# Substitutions in a minibinder against a bacterial pyrophosphokinase

An arginine projects from a loop of the target, offering a charged tip for salt bridges and a long stem for nonpolar contact. The target is 2-amino-4-hydroxy-6-hydroxymethyldihydropteridine pyrophosphokinase from Saccharospirillaceae, an enzyme of folate synthesis, and the binder is a 93-residue miniprotein.

Target sequence: MSHAWIALGSNLGDSGALLDEALEQIAQLPDSQLLASSARYRTAPIGGPEQPDYLNAACLIDTHLEPTELLQALQQIEQSAGRERHERWGPRTLDLDIIAIDNLLSTDPILTLPHPRAHQRAFVLYPLADLSPRPLIAGHNVQHWLDLVADQAIKRLPD

Starting binder sequence: QDEDEEEYPYEFVAFLEFDLTVEKDGEEREADVSITIYKSKKDGNYTAIAFVEDDNGFENIEAEEFPDEEKEKSFKEFIKEAFEKAKEFVLNQ

The arginine is the target's R117, met by the binder's E17, D32, S34 and E53. The binder's four-stranded sheet covers the neighboring loops, while its first helix and the following loop reach the target's L136 to N141.

All structures and effects here are computed from predicted interfaces, not measured. Each round makes substitutions in the binder and compares the result with the working design, the best one up to that point.

## Round 1: P9H + F15R

With P9H + F15R, the binder is predicted to bind far worse, and the starting design stays in place. Loop residue P9 only grazes the target's N103, while F15, on strand 1, lies against the target's H119 and Q120. The variant has no reliable placement on the target. Arginine trades a flat ring for a positive charge near the target's R117, which may be unfavorable, but the loss of proline could also matter.

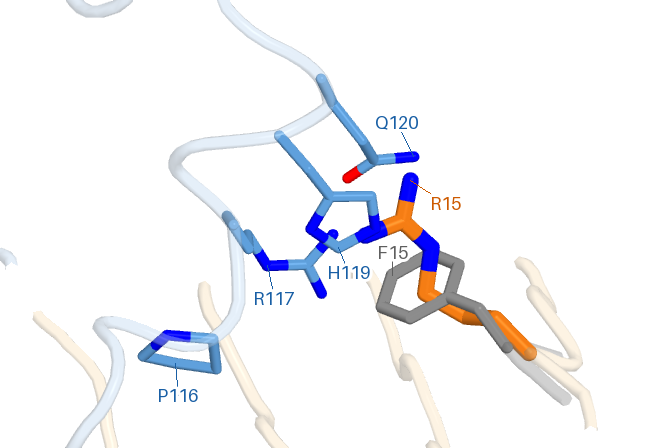
F15R laid onto the earlier design's pose near P116, R117, H119 and Q120, with the old side chain gray, the new one orange and target residues blue. Dashes in these pictures mark polar contacts in a single prediction; the text counts only contacts that most of the models share.

## Round 2: F51V + F58L

Predicted affinity is much higher with F51V + F58L, and the pair enters the working design. On strand 3, F51 covers the target's T112 and P116, whereas valine keeps only P116. On strand 4, F58 meets the target's H115 and P116, whereas leucine meets P116 and R117. The binder's E53 stops leaning on R117 but keeps its salt bridges. Smaller aliphatic side chains may fit around the proline more comfortably than two rings, though neither substitution can be credited alone.

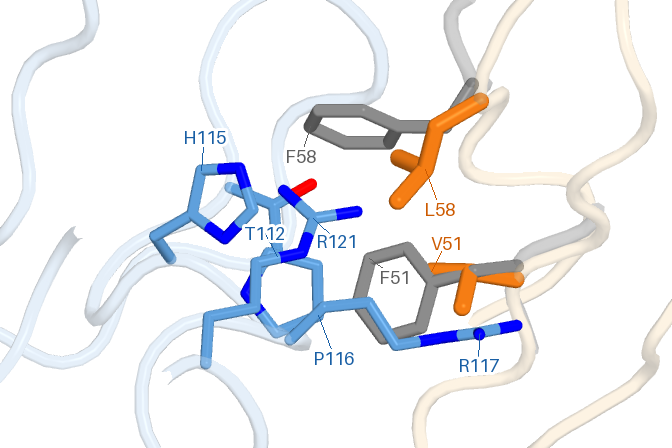
F51V and F58L with the target's T112, H115, P116, R117 and R121.

## Round 3: Y10M + F12W

Y10M + F12W leaves predicted affinity about the same and is not kept. Both positions lie on strand 1. Methionine rests on the target's L105, as tyrosine does. Tryptophan retains phenylalanine's contacts with the target's A138 and W145 and exchanges H140 for H119. Elsewhere, the binder's Y38 gains the target's P114 and E53 leans on R117 again, but S34 loses its hydrogen bond to that arginine. Both large, mostly nonpolar replacements seem tolerated, although their effects could cancel.

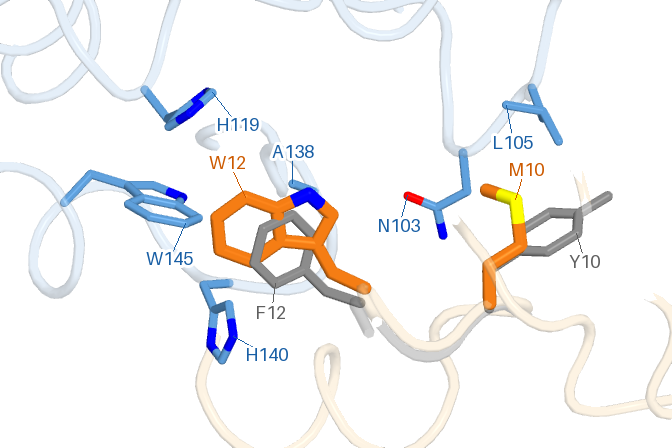
Y10M and F12W among the target's N103, L105, H119, A138, H140 and W145.

## Round 4: E53H

E53H is predicted to bind far worse and is discarded. The glutamate, on strand 3, forms salt bridges with the target's R117 and R121. With histidine there, the prediction no longer settles on a convincing complex. Histidine is mostly neutral and cannot replace a carboxylate between arginines, so negative charge here is probably important.

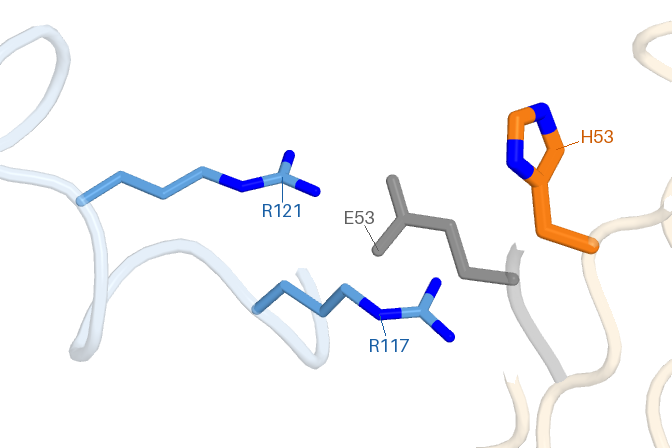
E53H beside the target's R117 and R121.

## Round 5: E53T + N60Y

Predicted affinity falls steeply with E53T + N60Y, so the working design stands. Threonine removes the charge facing the target's R117 and R121. Tyrosine replaces a strand 4 amide that hydrogen-bonds to the target's T112 and the backbone of T107 while touching P109. The variant's position on the target is uncertain. After round 4, the lost charge seems a sufficient explanation, leaving tyrosine's own effect unknown.

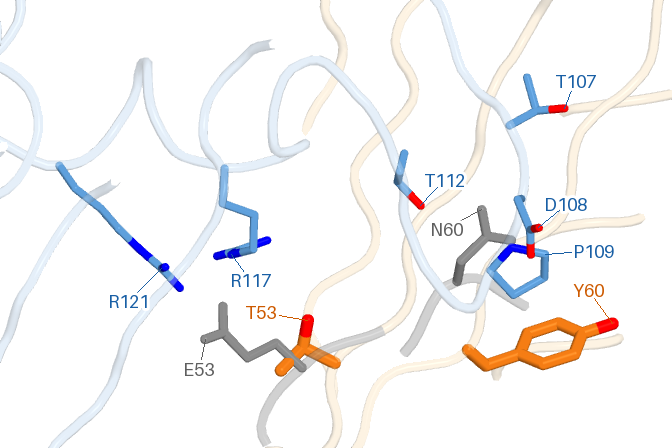
E53T and N60Y with the target's T107, D108, P109, T112, R117 and R121.

## Round 6: D32P

The D32P variant is predicted to bind worse and is set aside. D32, on strand 2, holds the target's R117 through a salt bridge and a backbone hydrogen bond, whereas proline only brushes it. Losing the charge is a likely cause, and proline may also distort the strand.

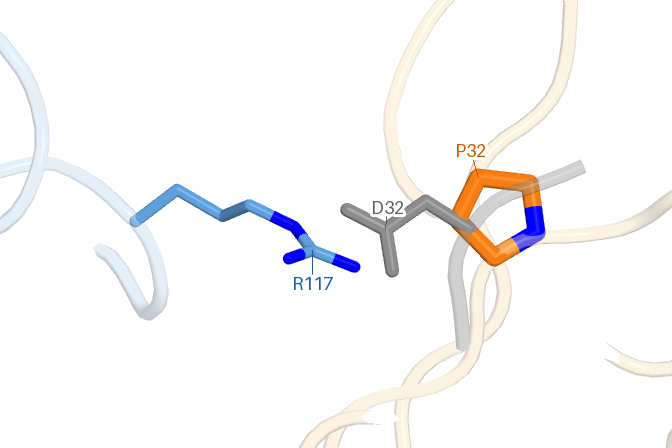
D32P next to the target's R117.

## Round 7: F15P + L58R

F15P + L58R gives much lower predicted affinity, and neither is retained. F15 normally covers the target's H119 and Q120, and L58 its P116 and R117, but the variant yields no dependable complex. Proline removes a ring and suits a strand poorly, while arginine brings positive charge toward R117. Either could account for the drop.

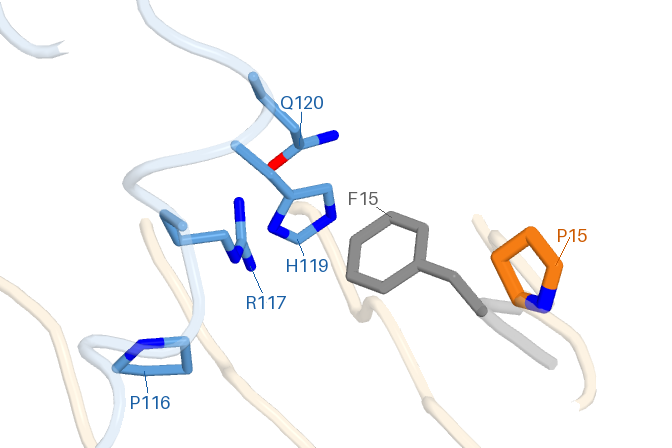
F15P laid onto the earlier design's pose, with the target's P116, R117, H119 and Q120.

## Round 8: Y8I

Y8I is predicted to bind much worse and is dropped. From the loop after helix 1, the tyrosine spreads across the target's N103, L136, A138 and G139. With isoleucine, no binding arrangement emerges clearly. A short, branched side chain probably cannot span this patch as a flat ring does, so being hydrophobic appears insufficient.

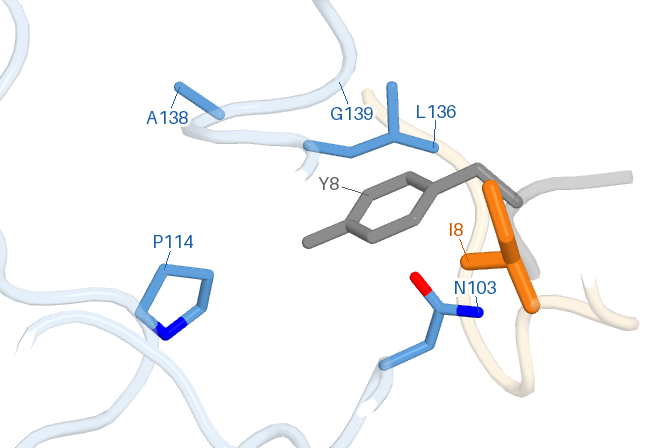
Y8I with the target's N103, P114, L136, A138 and G139.

## Round 9: N60Q

Predicted affinity is higher with N60Q, which joins the working design. Glutamine keeps asparagine's hydrogen bonds to the target's T112 and T107 backbone, along with its contact with P109. Nearby, the binder's V51 gains contact with R117, while D32 loses its backbone hydrogen bond to it. The extra methylene may let the amide reach the same partners more easily, but the contacts do not clearly explain the gain.

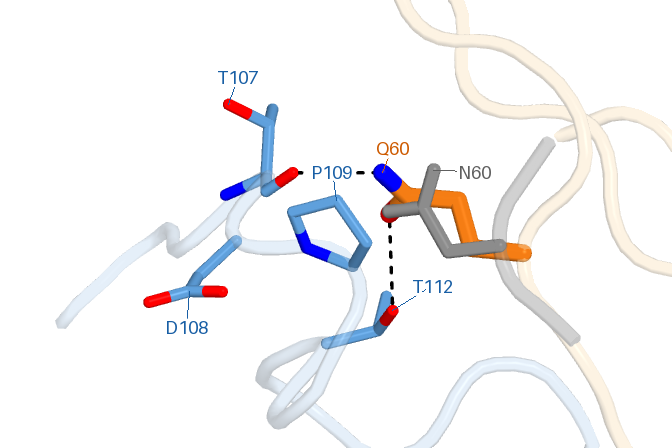
N60Q against the target's T107, D108, P109 and T112.

## Round 10: P9G

With P9G, the binder is predicted to bind far worse, so proline stays. P9 now rests against the target's N103, and the glycine variant cannot be placed with any certainty. So small a contact seems unlikely to explain so large a loss. Proline's rigid backbone may hold the binder's Y8 and Y10 in position, which would also fit the P9H variant of round 1.

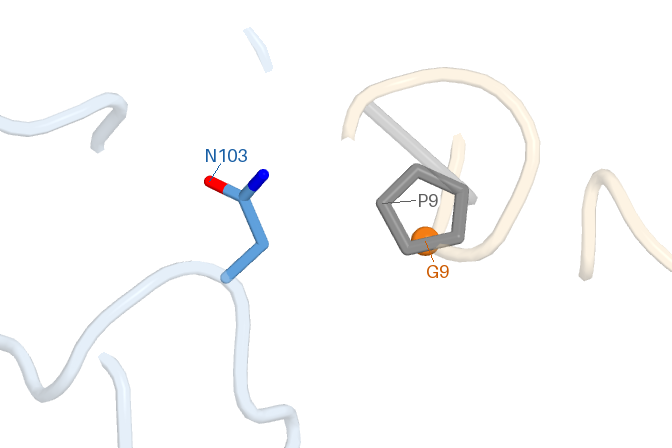
P9G laid onto the earlier design's pose beside the target's N103.

## Round 11: F12I + N56D

F12I + N56D sharply lowers predicted affinity and is not carried forward. F12 reaches the target's A138, H140 and W145, but isoleucine reaches only A138. Loop position 56 has no consistent target contact as either residue. The binder sits differently, losing the contacts of its F15 with Q120 and Y38 with A138, as well as the salt bridge from E17 to R117. The missing ring is the likelier cause, though the added charge is not tested separately.

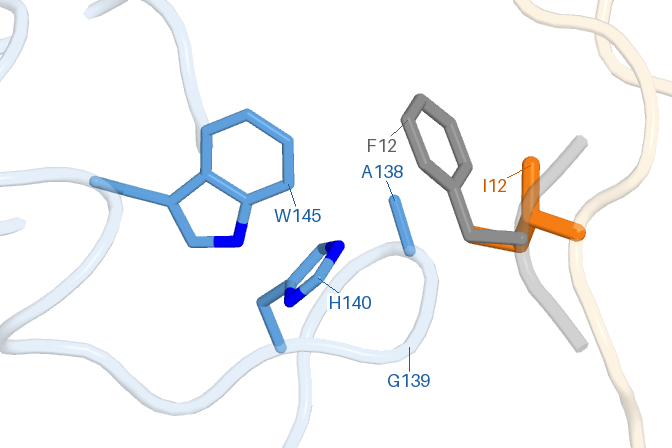
F12I with the target's A138, G139, H140 and W145.

## Round 12: E5A + E17D

The E5A + E17D variant is predicted to bind far worse, leaving the working design unchanged. E5, in helix 1, lies against the target's H140 and hydrogen-bonds to the side chain and backbone of N141. E17, on strand 1, forms a salt bridge with the target's R117 and a hydrogen bond with Q120. No trustworthy complex is predicted for the variant. Alanine cannot make the glutamate's side-chain bonds, and aspartate may be too short despite its charge, so either could be responsible.

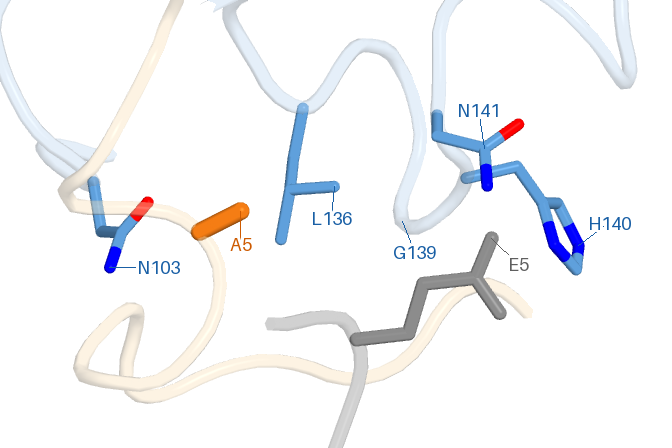
E5A laid onto the earlier design's pose, with the target's N103, L136, G139, H140 and N141.

## Round 13: F15I

Predicted affinity is much lower with F15I, and it is not adopted. Without the ring against the target's H119 and Q120, the binder finds no well-defined position. This time position 15 changes alone. Isoleucine is nonpolar and well suited to strands, so the loss probably reflects phenylalanine's shape and reach.

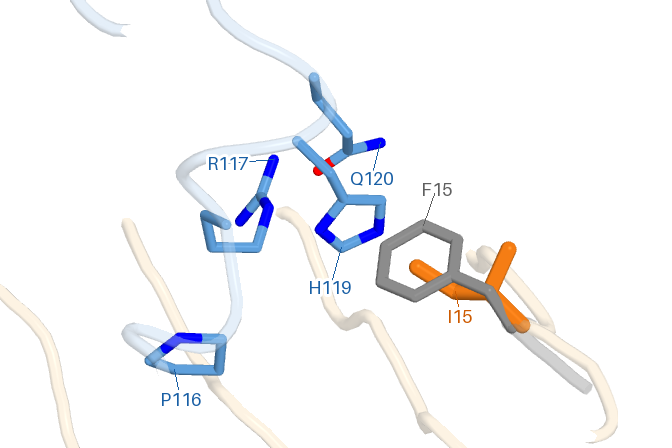
F15I laid onto the earlier design's pose near the target's P116, R117, H119 and Q120.

## Round 14: F15Y

F15Y is predicted to bind far worse, and phenylalanine remains. Tyrosine adds only a hydroxyl to the ring that meets the target's H119 and Q120, yet the complex becomes uncertain. There may be no room or bonding partner for that group. Taken together, the variants at position 15 suggest a close fit to phenylalanine itself.

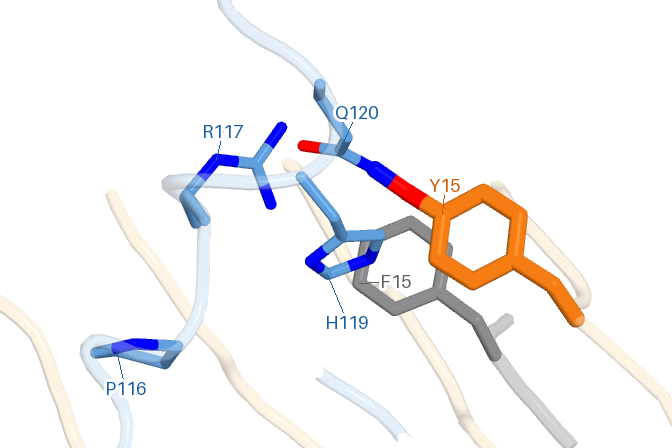
F15Y with the target's P116, R117, H119 and Q120.

## Round 15: E62G + E64L

With E62G + E64L, the binder is predicted to bind better, and both enter the working design. Neither strand 4 position touches the target consistently, before or after. Elsewhere, the binder's Q60 gains a hydrogen bond to the backbone of D108, D32 recovers its backbone bond to R117, and Y8 gains contact with A138. Its I49 loses contact with T112, and V51 with R117. The effect seems indirect, perhaps a small adjustment of the strand or less repulsion from the target's D108, and cannot be assigned to either substitution.

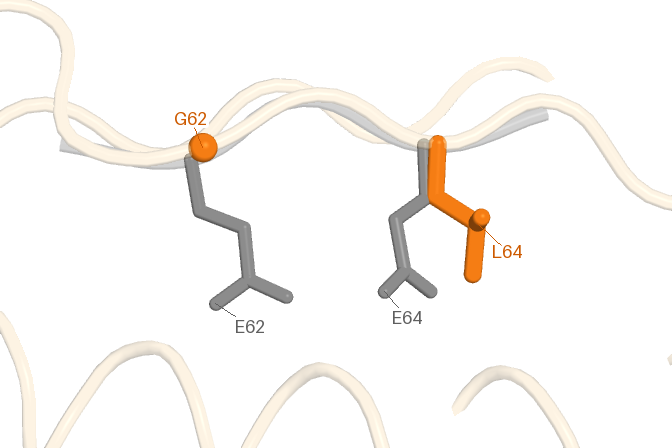
E62G and E64L, with no target residue close enough to be drawn.

## Round 16: D4E + D54N

Predicted affinity is essentially unchanged by D4E + D54N, and the pair is not kept. In helix 1, D4 rests on the target's L136, which glutamate only skims. Position 54, on strand 3, makes no lasting target contact as aspartate or asparagine. Both positions appear peripheral.

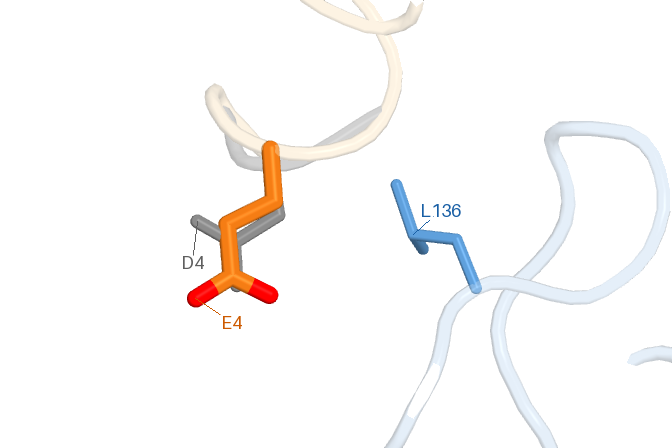
D4E beside the target's L136.

## Round 17: F12Y + Y38L

F12Y + Y38L is predicted to bind much worse and is discarded. Tyrosine at position 12 keeps the target's A138, H140 and W145 and adds a hydrogen bond to H119. On strand 2, leucine meets the target's L105 and A138, as Y38 does. The binder's I49 regains T112, while Q60 loses its bond to the D108 backbone. These modest changes do not explain the size of the drop. Leucine may fill the space less well, or burying the new hydroxyl may cost more than its bond returns.

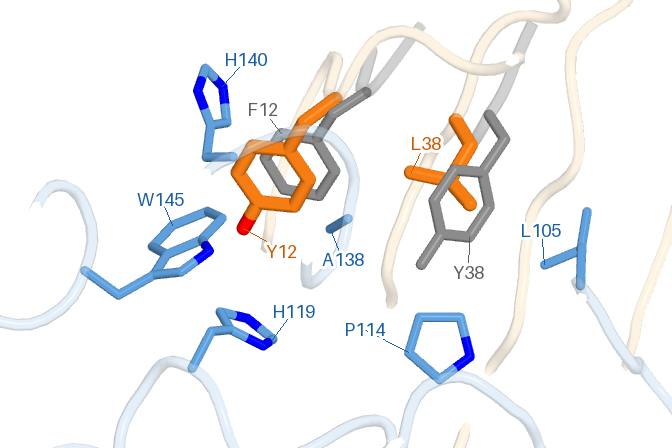
F12Y and Y38L among the target's L105, P114, H119, A138, H140 and W145.

## Round 18: D4E + F89Y

D4E + F89Y makes no appreciable difference to predicted affinity, so the working design stands. Glutamate again loosens the contact with the target's L136, and position 89, in the binder's helix 2, has no regular target contact with either ring. The binder's R29 comes close to the target's R88, a meeting of like charges with no evident net cost.

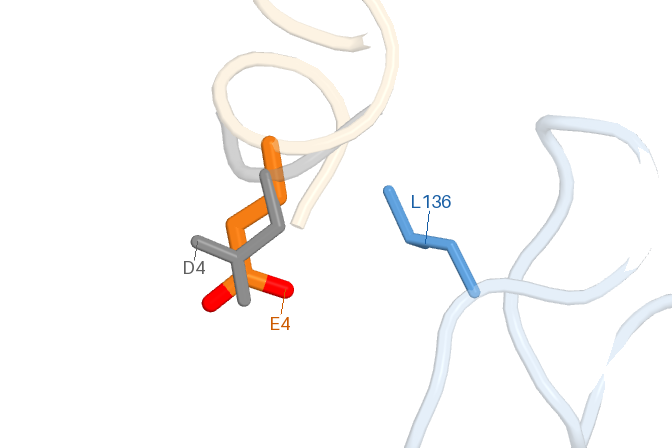
D4E with the target's L136.

## The final design

The best design overall is that of round 15, carrying F51V + F58L + N60Q + E62G + E64L. It is predicted to bind far better than the starting design, with a confidently modelled interface.

Final binder sequence: QDEDEEEYPYEFVAFLEFDLTVEKDGEEREADVSITIYKSKKDGNYTAIAVVEDDNGLEQIGALEFPDEEKEKSFKEFIKEAFEKAKEFVLNQ

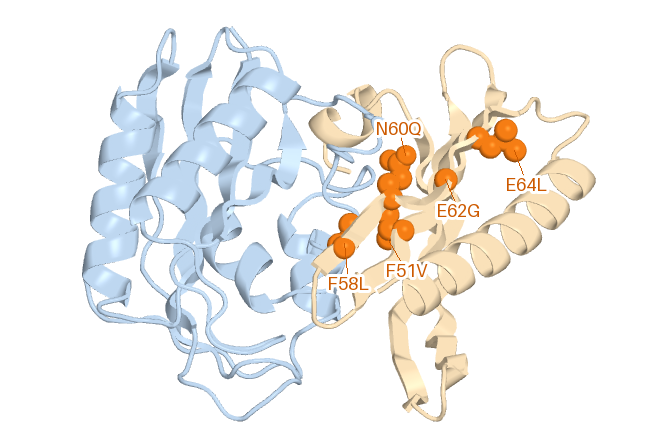
The whole final complex, with the target pale blue, the binder pale orange and side chains that differ from the start as orange spheres.

## What this target wants from a binder

The predictions favor acidic side chains around the target's R117 and R121. The binder's E53 has the strongest support, followed by D32. E17 also pairs with R117 and E5 bonds to N141, but these were changed only together.

Along the target's H119, Q120 and A138 region, the predictions favor broad rings: tyrosine at binder position 8, phenylalanine at 15, and phenylalanine or possibly tryptophan at 12. Proline at 9 probably supports the loop, and Y38 is safest retained. Around the target's P116, the smaller valine and leucine are preferred as a pair at 51 and 58. Glutamine at 60 suits the target's T107 to T112 loop, and G62 with L64 appears to help indirectly. Positions 4, 54 and 89 seem to accept conservative changes.

The predictions argue against removing the charge at 53, placing proline at 32 or glycine at 9, replacing the rings at 8, 15 and probably 12 with isoleucine, and adding even a hydroxyl at 15.